Fitting a nanobody to a DUF2442 domain

This site on a DUF2442 domain-containing protein from Pseudomonadota poses a mixed chemical problem. Aromatic rings that favor burial lie beside acidic side chains and backbone groups that need polar partners once water is displaced. The binder is a 122-residue nanobody (VHH). All structures and effects on binding here come from computational prediction, not measurement.

Target sequence: MEKILNIKPLEDYLIAVETSSVTGVFDVKPYLNFNVFKALKNKGYFNSVVATKYGIEWQNGQDFSSDTIIFDIKNQ

Starting nanobody: QVQLVESGGGLVQPGGSLRLSCAASGFILEILYMGWYRQAPGKQRELVARFYSETYTKYADSVKGRFTISGDNAKNTVYLQMNSLKPEDTAVYYCNALIYDRNRPFSDRLYWGQGTQVTVSS

Predicted starting complex, target first:
Amino acid sequence: MEKILNIKPLEDYLIAVETSSVTGVFDVKPYLNFNVFKALKNKGYFNSVVATKYGIEWQNGQDFSSDTIIFDIKNQ
Amino acid sequence: QVQLVESGGGLVQPGGSLRLSCAASGFILEILYMGWYRQAPGKQRELVARFYSETYTKYADSVKGRFTISGDNAKNTVYLQMNSLKPEDTAVYYCNALIYDRNRPFSDRLYWGQGTQVTVSS
């Protein structure tokens, strides 16, 4: 798994992501209607995202691995 | 263990149609999306279509208007209807799925099928 070097939450449920192999935008919108991710619709909560070594996470347990993020960025 | 099984590939003439199916089997978790990718000889694997829900789908520009992705959530199955097929659609088509399980060290995991050959030739 590649390391997450930097993230920044953006407007419209987008997150700027930098890894060792890509710099791009991860789009969270397709996931928002699943029960586990519905809380992310709150912009304050969405903006609380933090990078981990190999992914991103929110306080109440939502997460995405760097593998998923990179795959989505490369296949946008 | 989750397995993805593709079916429906084959040989067809230009202008023809094929319908691909992909079923996720095994212990079924929450599926965030299922999709189709293709790889032609000498090319990198590319997105064809992705199905998140009945109201959220995504297509490569090269297949818009010709291919339709649909899902059957009760059967954990995705379908790709391919119409107006062209020789440039010739490739191995791979199904994939993003599955979410909060009991893992990382909640999300990508799964891939073995691929099914589609050949469009006179």

Numbering is sequential along each chain, not an antibody scheme. Every substitution is in the binder, and each candidate is built from and compared with the best design so far.

Q: S107 in CDR3 hydrogen-bonds to target D63. Does the S107R variant bind more tightly or more loosely?

A: More tightly, by prediction, so S107R is carried forward. Arginine hydrogen-bonds to the backbone of target G61, and its positive charge probably suits the nearby D63.

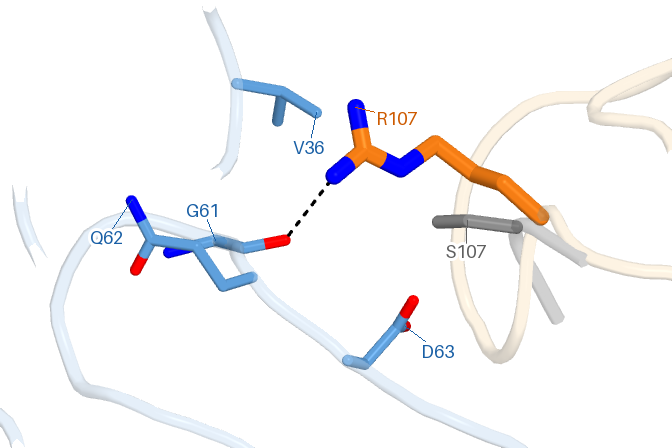
S107R beside target G61 and D63, with the old side chain gray, the new one orange and target residues blue. The close-ups each come from a single predicted structure, whose polar contacts are dashed; the discussion ignores those that don't recur across predictions.

Q: Y52 in CDR2 rests against target P30 and Y31. In what direction, if any, does Y52V move binding?

A: Downward in the model, so tyrosine stays. Valine touches target P30 and F34 but leaves Y31, suggesting that it cannot replace the ring's broad surface.

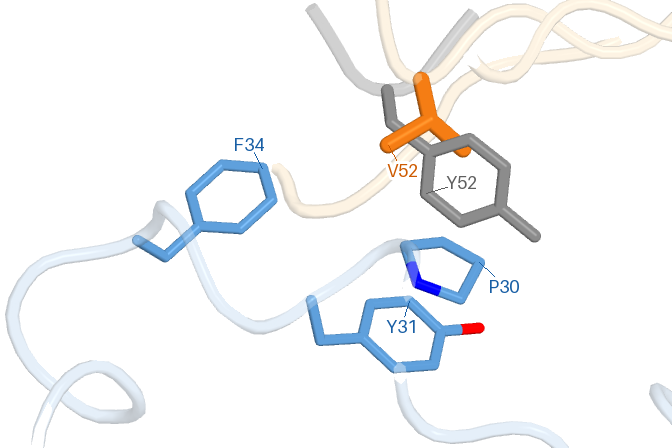
Y52V beside target P30, Y31 and F34.

Q: E30 in CDR1 lies against target F34. How does E30F change affinity?

A: It is predicted to lower it, and glutamate remains. Phenylalanine touches target V36 as well as F34, so the contacts alone do not explain the loss.

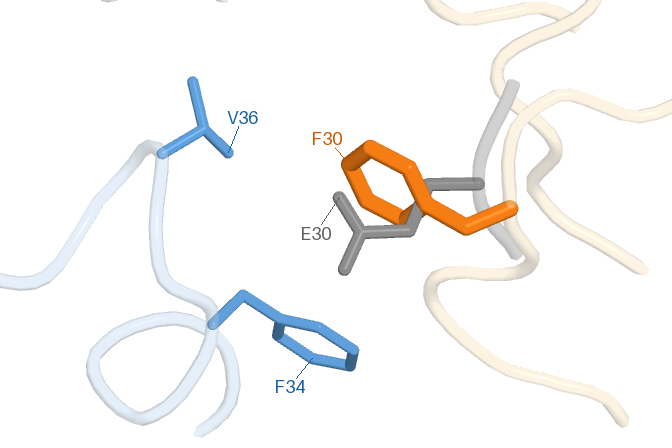
E30F near target F34 and V36.

Q: Y33 in CDR1 contacts target Y31. Does Y33P give the target a stronger partner?

A: No, the prediction is a much weaker one, and it is dropped. Proline touches target Y31 and F34, but binder L32 loses target Y31 and binder E30 gains hydrogen bonds to the target backbone. Proline's constrained backbone may reshape the loop.

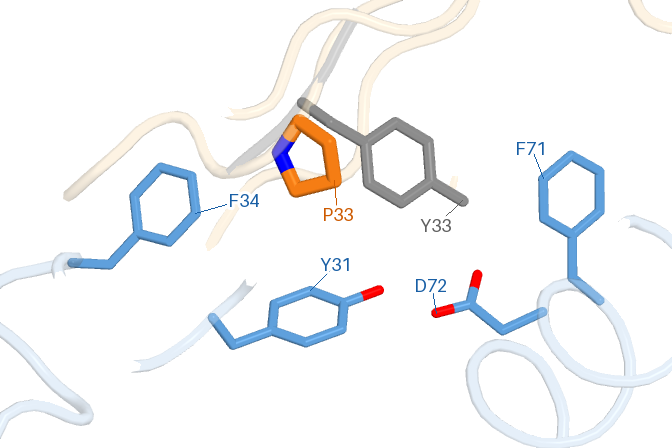
Y33P with target Y31, F34, F71 and D72.

Q: F106 in CDR3 touches target M1, Y54, G55, D63, F64 and S65, and its backbone hydrogen-bonds to D63. Is binding tighter or looser with F106L?

A: Looser, as modelled, so phenylalanine stays. Leucine retains only target M1, and its shape may offer nothing to offset the lost contacts.

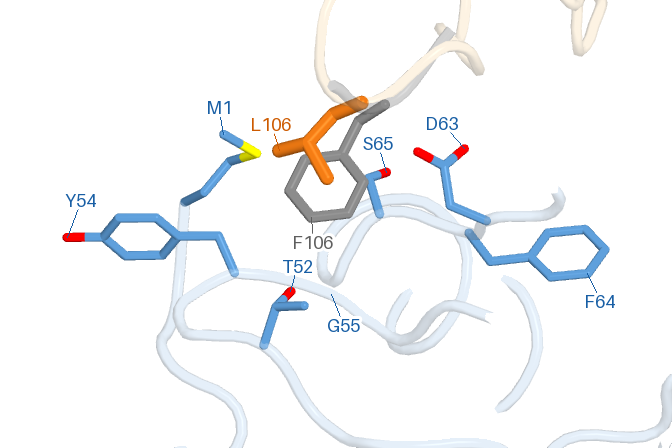
F106L near target M1, Y54, D63 and S65.

Q: Binder E30 touches target F34, and Y56 in CDR2 touches target P30. Which way do E30W and Y56M together move binding?

A: Sharply downward in the prediction, and neither is kept. Tryptophan meets target V36 instead of F34, while methionine still touches P30. Either substitution could be responsible.

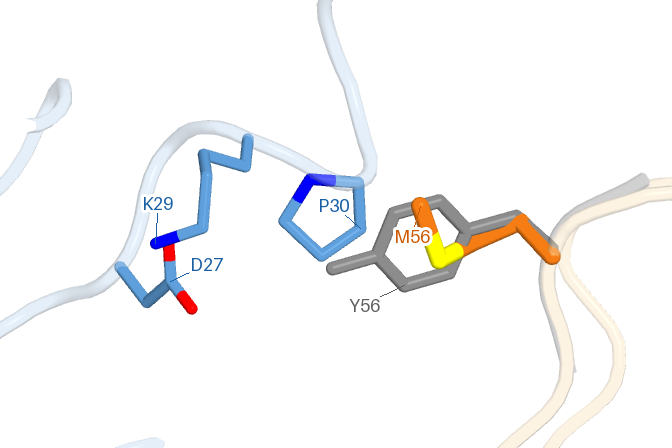
Y56M beside target D27, K29 and P30.

Q: Binder Y52 sits against target P30 and Y31. What does Y52M do to affinity?

A: It greatly lowers predicted affinity and is discarded. Methionine reaches the same two residues, which suggests that tyrosine's flat, rigid shape matters beyond simply making contact.

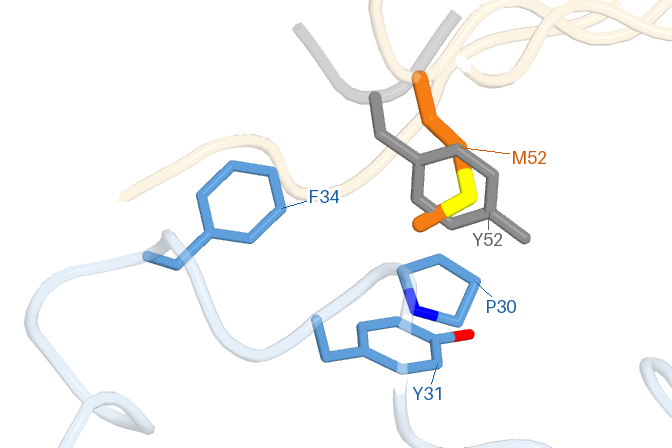
Y52M beside target P30, Y31 and F34.

Q: Binder F106 spans target M1, Y54, G55 and D63 through S65. Does F106I make a stronger partner?

A: Yes, a stronger one by prediction, and F106I joins S107R. Isoleucine, like leucine, retains only target M1, so its own contacts do not explain the difference. Its branching near the backbone may reposition the loop: binder D108 no longer sits close to the like-charged target D63, although binder Y100 loses a hydrogen bond to that residue's backbone.

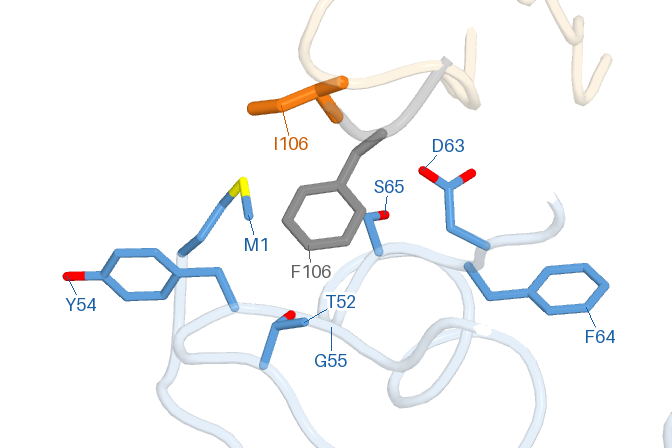
F106I near target M1, Y54, D63 and S65.

Q: Binder Y56 now touches target K29 and P30, while L98 in CDR3 touches target Y31 and T68. Do Y56F and L98V tighten or loosen binding?

A: They are expected to loosen it greatly, and both are dropped. Phenylalanine keeps tyrosine's contacts, whereas valine loses target Y31 and only grazes T68. The shortened side chain is the likelier cause, though it is not tested alone.

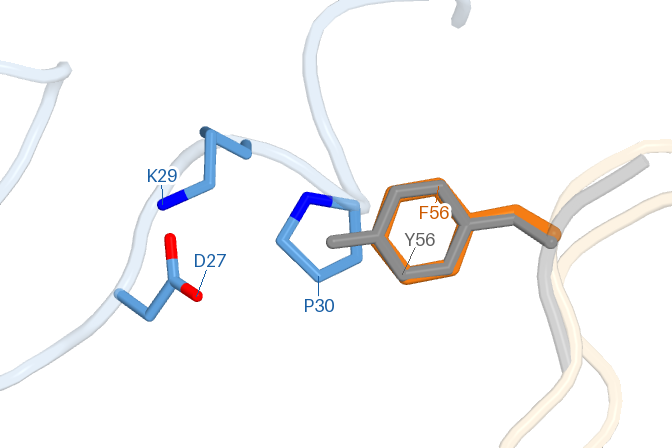
Y56F beside target D27, K29 and P30.

Q: Binder Y52 still contacts target P30 and Y31. With F106I in place, where does Y52V move binding?

A: Far downward in the model, so tyrosine stays again. Valine once more trades target Y31 for F34, supporting the inference that this position favors a ring.

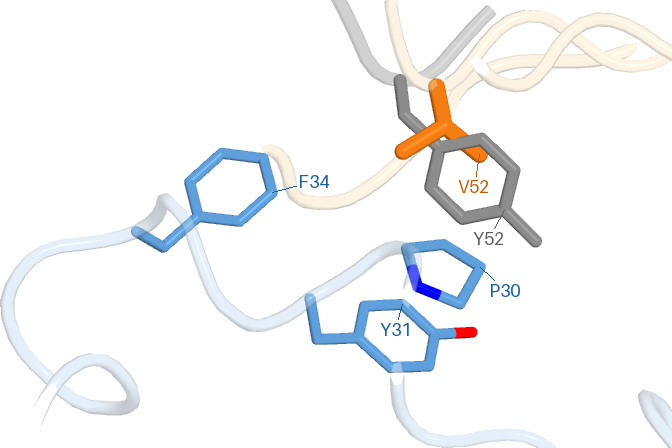
Y52V near target P30, Y31 and F34.

Q: D108 in CDR3 lies against target F64 and S65, hydrogen-bonding to T68 and to both the side chain and backbone of S65. How does D108L change affinity?

A: Predicted affinity falls steeply, and aspartate is retained. The binder can no longer be placed reliably, plausibly because leucine's side chain cannot accept those hydrogen bonds.

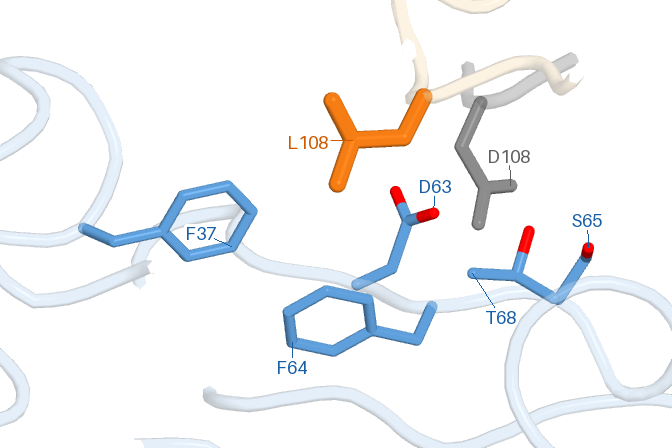
D108L with target F64, S65 and T68.

Q: L32 in CDR1 nestles among target Y31, F34 and F37, while N96 in CDR3 grazes target F71. Do L32V and N96Y yield a stronger partner?

A: No, a far weaker one as computed, and neither is kept. The binding arrangement is too uncertain to read. Valine may underfill the aromatic cluster, or tyrosine may crowd its surroundings.

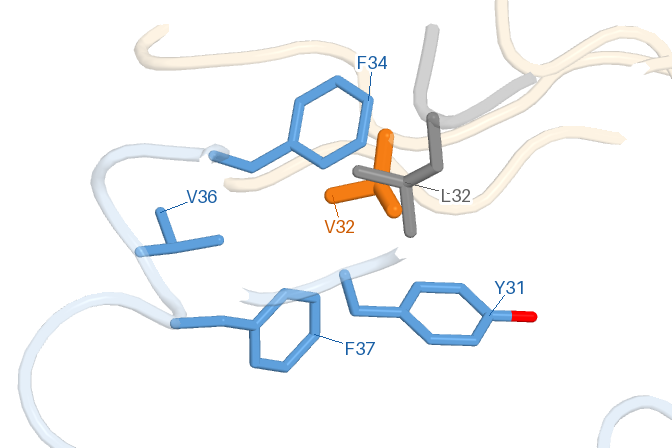
L32V among target Y31, F34 and F37.

Q: Binder L98 rests on target Y31 and T68. Does the L98F variant hold on more tightly or more loosely?

A: Much more loosely, by prediction, so leucine stays. Phenylalanine adds target F64, but binder D108 loses that contact, and binder R107 loses its hydrogen bond to target G61 and salt bridge to D63. The larger ring seems to displace parts of CDR3.

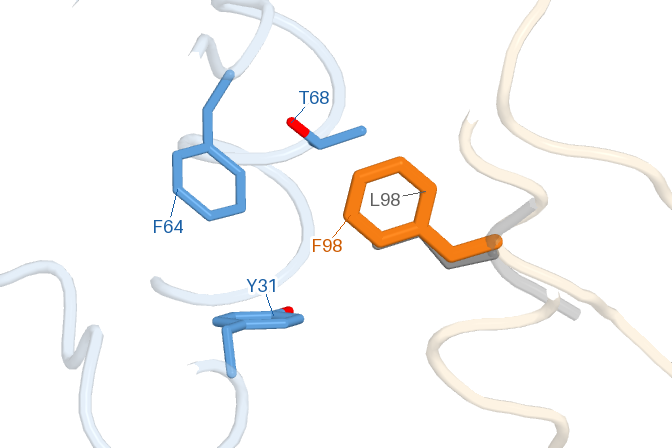
L98F beside target Y31, F64 and T68.

Q: Binder E30 touches target F34, while binder R107 bonds to the backbone of target G61 and pairs with D63. In what direction do E30L and the reversion R107S move binding?

A: Upward in the model, and both are carried forward alongside F106I. Leucine keeps target F34, probably suiting its ring better than a charged group does. Serine hydrogen-bonds to target D63 through side chain and backbone. Binder Y100 and R102 gain bonds to the target backbone at D63 and N60 respectively, and binder I106 reaches target S65. Neither substitution can take sole credit.

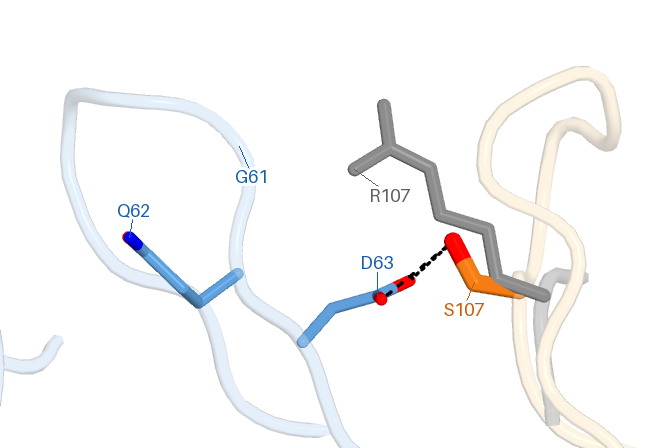
R107S beside target G61, Q62 and D63.

Q: R50 in CDR2 forms a salt bridge with target D72, and binder N96 brushes target F71. How do R50Y and N96V change affinity?

A: They are predicted to lower it greatly and are dropped. Tyrosine meets target F71 and N75, while valine still only skims F71. Losing the charge pair is a plausible cause, but the two effects are not separated.

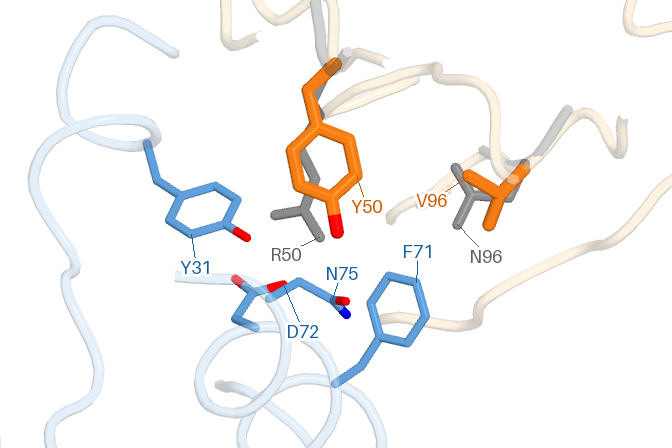
R50Y and N96V near target F71, D72 and N75.

Q: Binder L32 touches target Y31, F34 and F37. Y100 in CDR3 touches target V36 and F37 and hydrogen-bonds to D63. Do L32E and Y100H offer a stronger partner?

A: No, a much weaker one is predicted, and both are discarded. No dependable arrangement emerges. Burying glutamate among rings is probably costly, and histidine may lack tyrosine's reach.

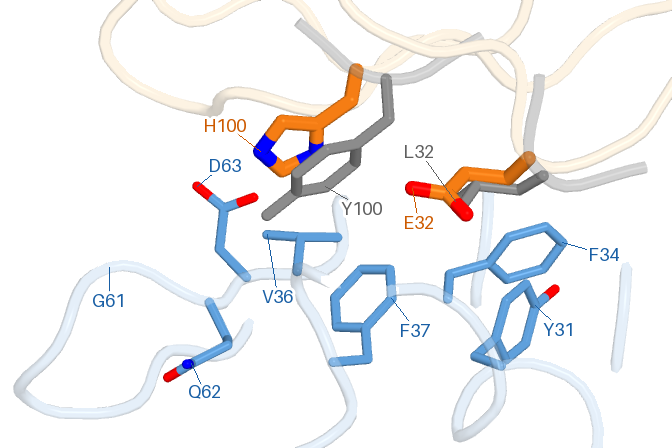
L32E and Y100H with target Y31, F34, F37 and D63.

Q: Binder Y100 links target V36 and F37 with the side chain and backbone of D63. Is binding tighter or looser with Y100T?

A: Far looser, as modelled, so tyrosine stays. Threonine makes no consistent target contact, and binder R102 loses its bond to target N60. The short side chain apparently reaches neither the nonpolar patch nor the polar partners.

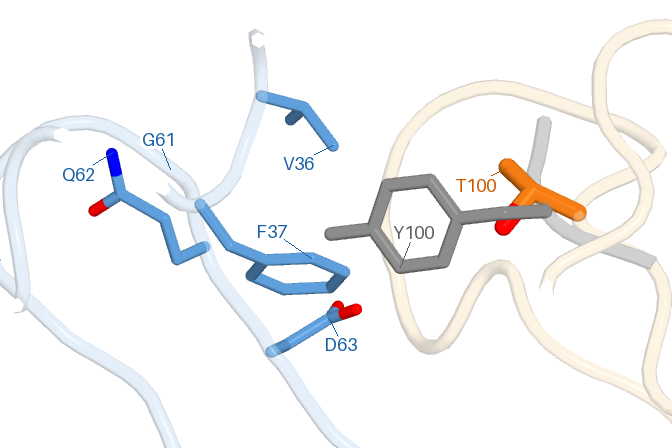
Y100T near target V36, F37 and D63.

The best design overall differs from the start by E30L and F106I, with serine restored at 107, and its predicted binding is far better.

Final nanobody: QVQLVESGGGLVQPGGSLRLSCAASGFILLILYMGWYRQAPGKQRELVARFYSETYTKYADSVKGRFTISGDNAKNTVYLQMNSLKPEDTAVYYCNALIYDRNRPISDRLYWGQGTQVTVSS

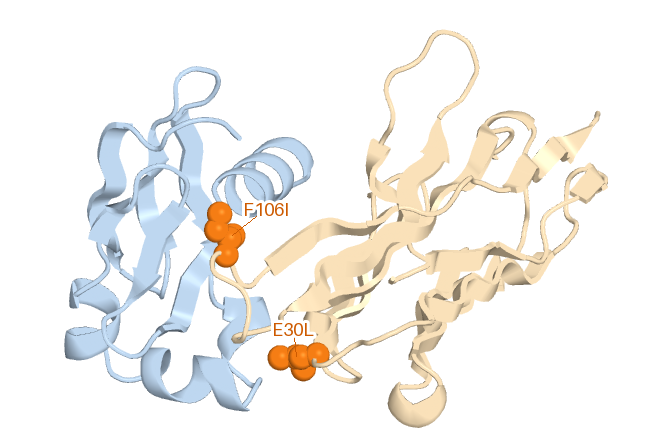
The final complex, with the target pale blue, the binder pale orange and side chains that differ from the start as orange spheres.

Against the target's nonpolar surface, the predictions favor close fit over bulk: leucines at binder positions 30, 32 and 98, and tyrosines at 33, 52 and 56. Support is most direct for 33, 52 and 98, since the other choices rest on paired substitutions. Binder Y37, L110 and W112 cover target F71 but are untested.

For the polar groups, the predictions favor binder Y100 reaching target D63, binder D108 bonding to target S65 and T68, and probably binder R50 pairing with target D72. Binder position 106 does better with isoleucine than with phenylalanine or leucine, and 107 accommodates a hydrogen-bond donor. The changes to avoid in the binder are large rings at 30 or 98, proline at 33, valine or methionine at 52, and side chains that give up the hydrogen bonds at 100 or 108.